# Minibinder variants against a Cyanovirin-N domain-containing protein

The target was a Cyanovirin-N domain-containing protein from Pseudogymnoascus.

Target sequence: MKFSTLSLLSLAAFSSPALACVQFRLGFNLNANRINAALTDIGNQKCQLHDKFFSVVGSGYETWVYLSCVSGYEAGIYLATGEVKYKYGSFEGSFGTTQTITDDESIWSANVWGC

Starting binder: SREEMIRIVRRQIRITRRQIRKLEAMAQPVEERMERGDTEEDQAAMKALAKIIAELYLILMKLRELLEALQ

In silico complex, binder last:
Amino acid sequence: MKFSTLSLLSLAAFSSPALACVQFRLGFNLNANRINAALTDIGNQKCQLHDKFFSVVGSGYETWVYLSCVSGYEAGIYLATGEVKYKYGSFEGSFGTTQTITDDESIWSANVWGC
Amino acid sequence: SREEMIRIVRRQIRITRRQIRKLEAMAQPVEERMERGDTEEDQAAMKALAKIIAELYLILMKLRELLEALQ
């Protein structure tokens, strides 16, 4: 064999997707004052928001936006800082996001732990 | 000096927050009218206000990060 079975196993072991990749995206549609969001954990969507109204007045961005999550999970973002809190079981974690503004959308996104 | 930089950043934070409050006050009647009936004029006004408010909050976030780094 031109390359050994051990070499293939070594590559697979080093490229193993055992990393806890969490991906977060929230988009605020500036035309409609609507939020859509998703959080995935190792490719599995755990939390989401679909077409939620968001008022730009009152507290504005100085507020927590909580996602709807599968049982046992919690997730929210503080829009003014972009801080995400993510929680399941005894695990509690937080991470920051990058905010990008286009003509039509303000987007908070992050990929953490191997993504 | 670092102290002078802190004073400048704090002033910019205050100015940015005041601008946001003014725009939110302008947005309030537009948002209230949209609740009664949505028009193309109100949608365009709200989009313009919402985009500027979003941009100001991004600036505010960066100013707060800079202030934290200076302290």

Nothing was measured in a lab: every structure and every effect described here was a computed prediction.

## Contacts along the two binder helices

The first variant changed M to R at position 61, on the binder's second helix, where methionine rested against target T81. The binder was predicted to be far looser than the starting design, which remained the running best. No reliable bound structure emerged, so the contacts could not explain the loss.

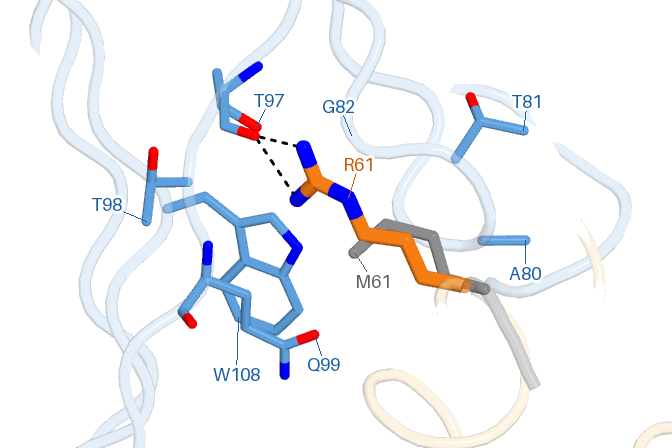
M to R at position 61 near target T81 and T97, with the old side chain gray, the new one orange and target residues blue. Throughout, dashed lines are the polar contacts of just the one model drawn; some don't hold up in repeat predictions, and the text doesn't count them.

On the first helix, E to M at position 31 replaced a glutamate that lay against target F53 and S55 and hydrogen-bonded to N33, S55 and the backbone of V56. This mutation was expected to make binding weaker. Methionine touched only target V57, which probably did not make up for the lost contacts.

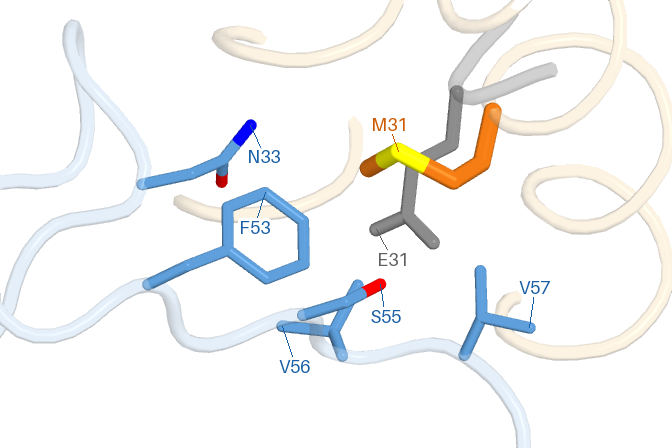
E to M at position 31, with target N33, S55 and V57.

E to S at position 31 shortened the same side chain and came with Y to V at position 57, where tyrosine leaned on target Y61 and E62. Computed binding came out far weaker than for the running best. The binder could not be placed with confidence, and neither mutation could be blamed alone.

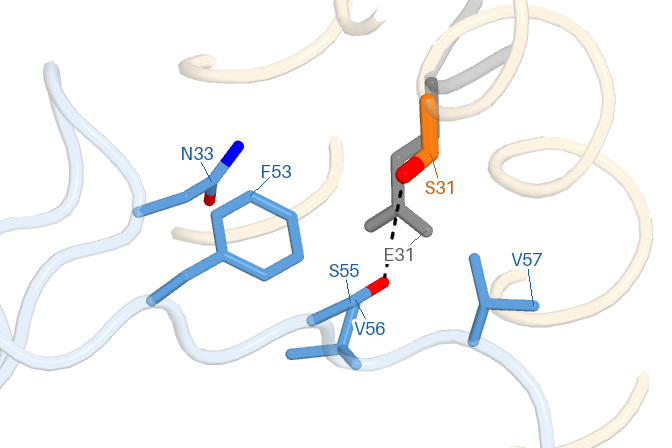
E to S at position 31, beside target N33, F53 and S55.

A to L at position 54 enlarged a second-helix residue that touched target Y61. The model estimated that this greatly diminished binding. Leucine reached target Y61, I101 and W108, but binder L58 lost its contact with target I101. The added bulk may have disturbed the seating of the helix, despite new contacts elsewhere.

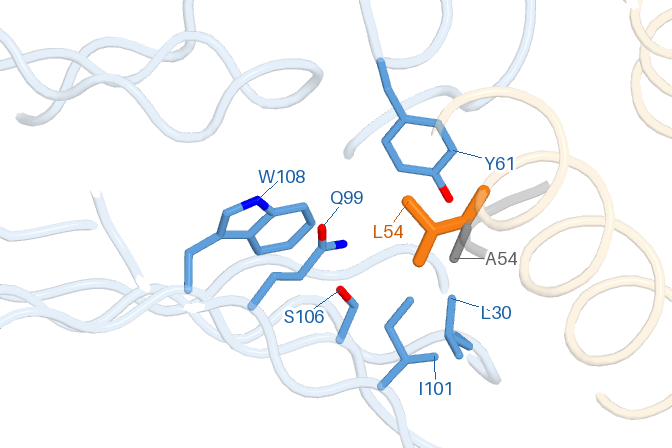
A to L at position 54, among target Y61, I101 and W108.

A to M at position 27 lengthened a first-helix residue that only grazed target V56 and V57. The variant was predicted to bind much worse. Methionine settled against target V56 while binder E31 lost its hydrogen bond to that residue's backbone, suggesting that the two binder side chains competed for space.

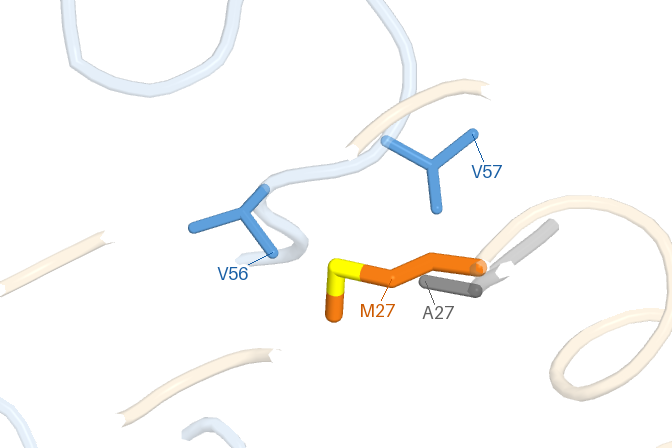
A to M at position 27, facing target V56 and V57.

## The central patch around target L30, N33 and Y61

Two second-helix mutations came together: M to V at position 46 and A to N at position 50. Methionine had rested on target V56, while alanine had only brushed target L30 and V56. The modelled binder was far tighter and became the running best, carrying both mutations forward.

Valine made little contact, but asparagine fitted against target F28 and L30 and hydrogen-bonded to N33 and the L30 backbone. Its short amide can both donate and accept hydrogen bonds, which plausibly suited this partly polar patch. The two mutations were not tested separately.

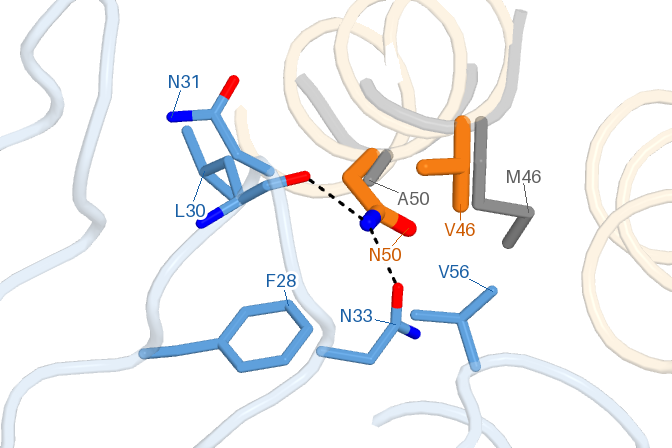
A to N at position 50 and M to V at position 46, with target F28, L30, N33 and V56.

N to T at position 50 replaced that amide, while M to S at position 61 shortened the residue touching target T81. Together they were expected to make binding much weaker. Threonine kept the contacts with target F28, L30 and N33 but lacked the L30 backbone bond, and serine barely reached target A80. Binder A54 also left target Y61 and I101. Either mutation could have loosened the helix.

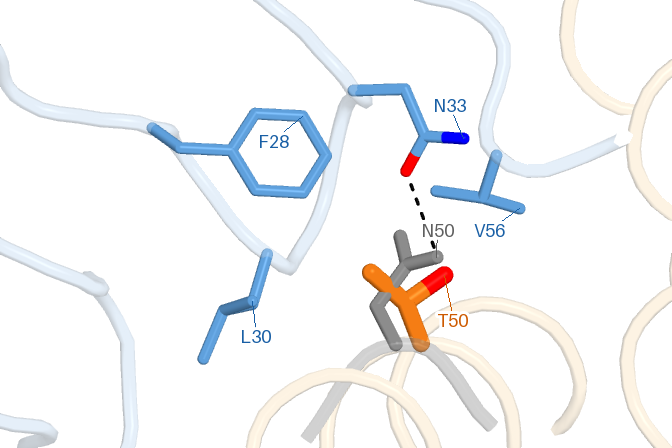
N to T at position 50, near target F28, L30 and N33.

E to K at position 31 reversed the charge of the residue bonded to target N33, S55 and the V56 backbone. Predicted binding came out far weaker than for the running best. Lysine lay against target F53 and made none of those bonds. Its positive amine, unable to accept hydrogen bonds, was probably a poor match here.

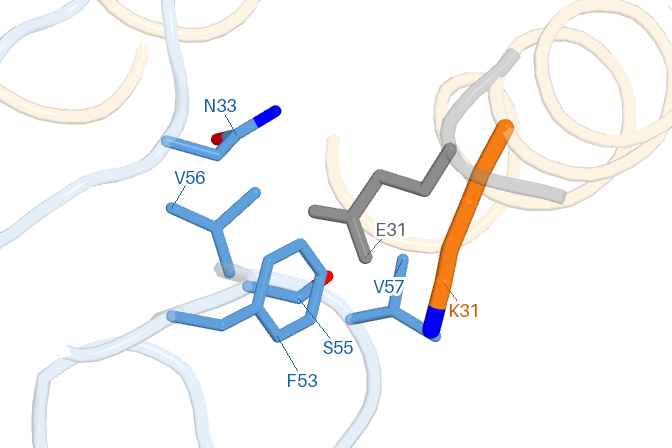
E to K at position 31, with target N33, F53 and S55.

The next variant combined V to F at position 46 with A to L at position 54. Valine had skimmed target L30, N31 and N33, and alanine had sat against target Y61 and I101. The model estimated a large drop in binding. Phenylalanine met target N33 and V56, and leucine added target L30 and W108, but binder N50 came away from target F28. Given its earlier result alone, leucine probably contributed to the drop.

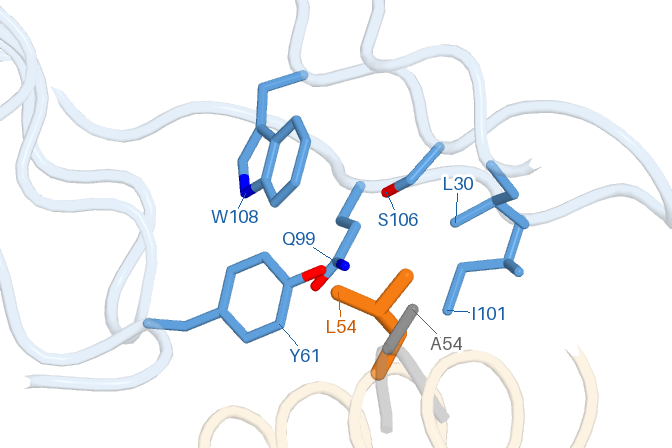
A to L at position 54, amid target L30, Y61, I101 and W108.

N to D at position 50 put a charge on the residue that touched target F28 and bonded to N33 and the L30 backbone. The variant was predicted to bind far worse, and it gave no dependable bound arrangement. Aspartate has nearly the shape of asparagine, so the likely causes were the cost of burying a charge and the loss of a hydrogen-bond donor.

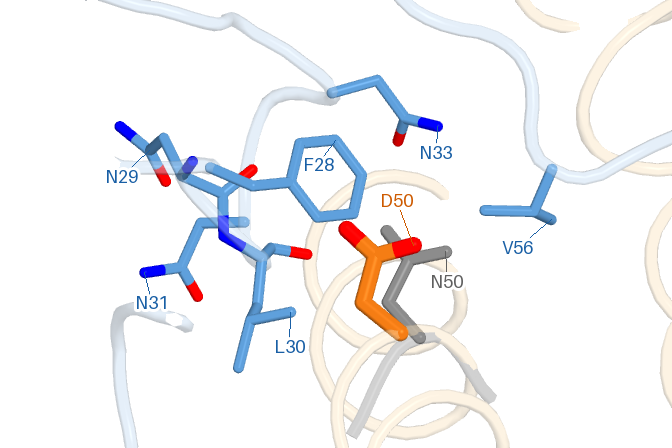
N to D at position 50, laid onto the earlier design's pose beside target F28, L30 and N33.

A to F at position 54 was paired with Y to R at position 57. Alanine had touched target Y61 and I101, while tyrosine had lain against target Y61 and E62 and bonded to the Y61 backbone. The computed complex was far looser than that of the running best. Phenylalanine spread across target F28, L30, V56, Y61, S106 and W108, and arginine kept only its packing against target Y61. Crowding, the lost tyrosine contacts or both may have been responsible.

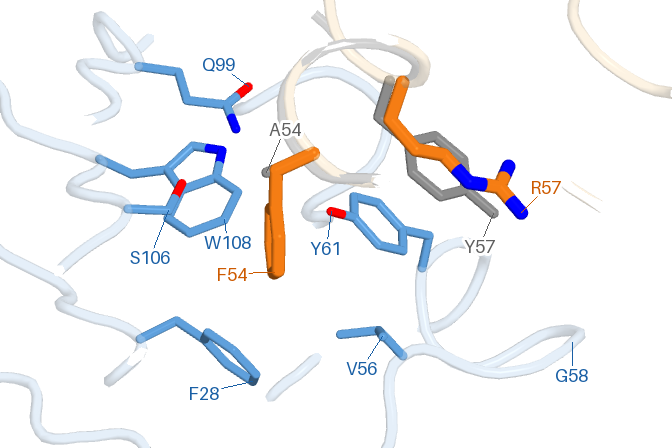
A to F at position 54 and Y to R at position 57, with target F28, Y61 and W108.

E to N at position 35 altered a residue that hardly reached target F53, and N to L at position 50 removed the amide bonded to target L30 and N33. The pair was expected to weaken binding greatly. Position 35 stayed peripheral, while leucine touched target L30 and V56 without hydrogen bonds. This suggested that a nonpolar group of similar size could not stand in for the amide, although leucine was not tested alone.

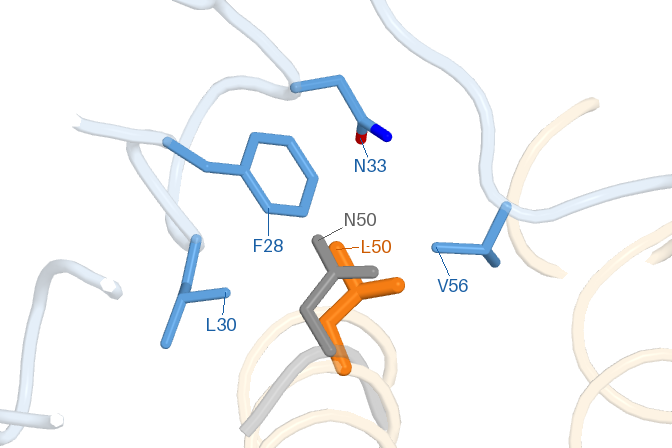
N to L at position 50, near target L30, N33 and V56.

## The second helix, from target T81 to D103

M to R at position 61 again replaced the methionine resting on target T81, this time in a binder carrying V46 and N50. Predicted binding came out stronger, and the variant became the running best, with R61 carried forward.

Arginine stayed against target T81 and hydrogen-bonded to the backbones of T81 and T97, as its long reach and donor-rich tip allow. The same mutation had been strongly unfavorable in the starting design, so it may have helped only once the rest of the helix was better anchored.

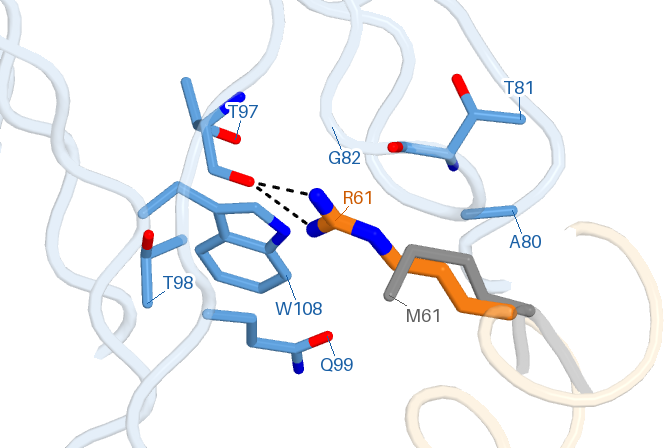
M to R at position 61, with target T81, G82 and T97.

N to Y at position 50 came with L to S at position 58. Asparagine had engaged target F28, L30 and N33, and leucine had covered target Q99 and I101. The model estimated that the pair diminished binding. Tyrosine bonded to target N33 but not to the L30 backbone, and binder E31 lost its own bond to target N33. Serine scarcely reached leucine's former partners, so either site could have accounted for the decline.

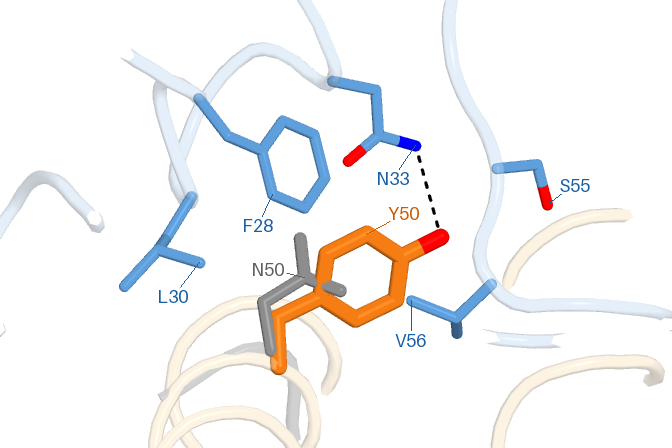
N to Y at position 50, beside target F28, L30, N33 and V56.

A to Y at position 54 placed a ring where alanine had met target Y61 and I101. The variant was predicted to bind worse. Tyrosine contacted target Q99, T100, I101 and S106, while binder E55 and L58 both parted from target I101. The larger side chain seemed to gain its contacts at its neighbors' expense.

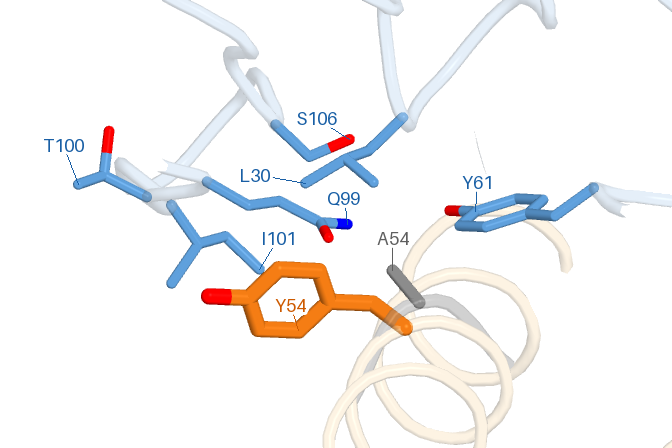
A to Y at position 54, among target Q99, T100, I101 and S106.

K to N at position 51 was combined with Y to L at position 57. Lysine had touched target L30 and formed a salt bridge with D103, while tyrosine had covered target G60 and Y61 and bonded to the Y61 backbone. The modelled binder was far looser than the running best. Asparagine made only glancing contacts, and leucine touched target Y61 and A80 without the backbone bond. Either lost polar interaction could have mattered.

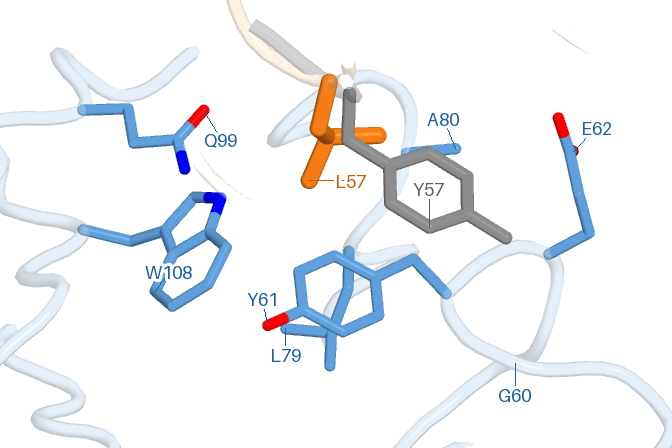
Y to L at position 57, with target G60, Y61 and A80.

## The target loop at V56 and V57

E to F at position 31 exchanged the glutamate bonded to target N33, S55 and the V56 backbone for an aromatic residue. This was expected to leave binding about the same, and the running best kept E31. Phenylalanine lay on target V56 and V57, and binder E35 gained contact with target F53. That packing may have offset the lost hydrogen bonds.

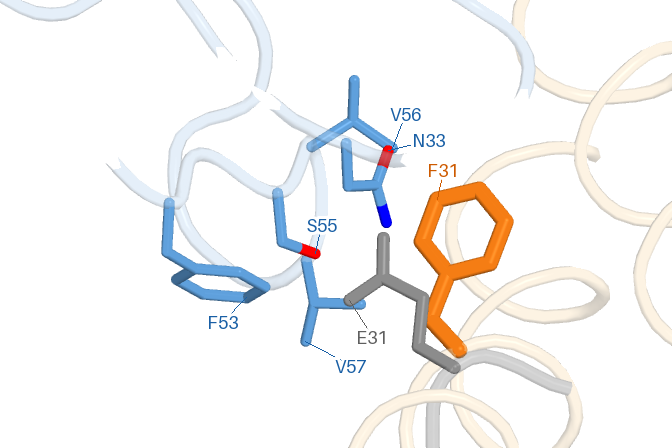
E to F at position 31, near target F53, V56 and V57.

A to S at position 27 changed a residue at the fringe of target V56 and V57, and I to L at position 53 changed one resting on target V56. The variant was predicted to bind about as well as the running best and was not carried forward. Both new residues kept the old contacts, consistent with such conservative changes.

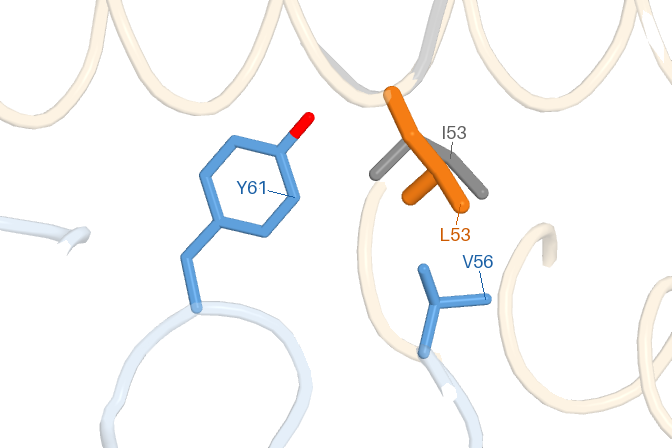
I to L at position 53, with target V56 and Y61.

## The whole interface

The best design overall carried M to V at position 46, A to N at position 50 and M to R at position 61. It was predicted to bind far better than the start, with a confidently modelled interface.

Final binder: SREEMIRIVRRQIRITRRQIRKLEAMAQPVEERMERGDTEEDQAAVKALNKIIAELYLILRKLRELLEALQ

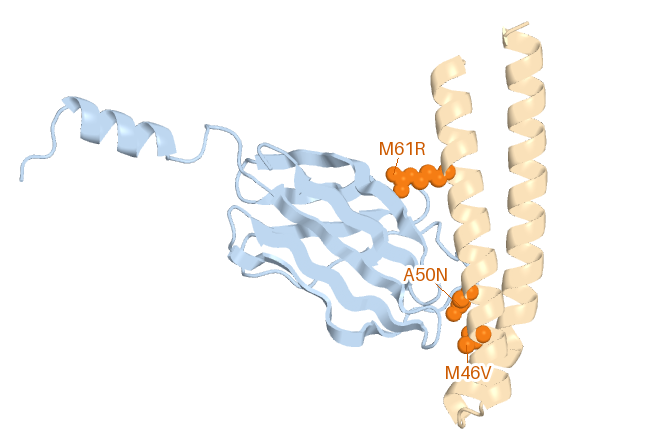
The final complex, with the target pale blue, the binder pale orange and side chains that differ from the start as orange spheres.

The predictions favored a second helix that hydrogen-bonded to the target's backbone: binder N50 to target L30, binder Y57 to target Y61, and binder R61 to target T81 and T97. Every variant that replaced N50 or Y57 fared worse, though only aspartate at position 50 was tested alone. Arginine at position 61 was favored only with V46 and N50 in place.

Between those anchors, the predictions favored a small alanine at position 54. On the less direct evidence of paired mutations, they also favored leucine at position 58 against target Q99 and I101, and lysine at position 51 beside target D103. On the first helix, position 31 accepted either a hydrogen-bonding glutamate or a packing phenylalanine.

The predictions argued against lysine or methionine at position 31, methionine at position 27, aspartate at position 50 and bulky side chains at position 54, where touching more of the target repeatedly went with weaker computed binding.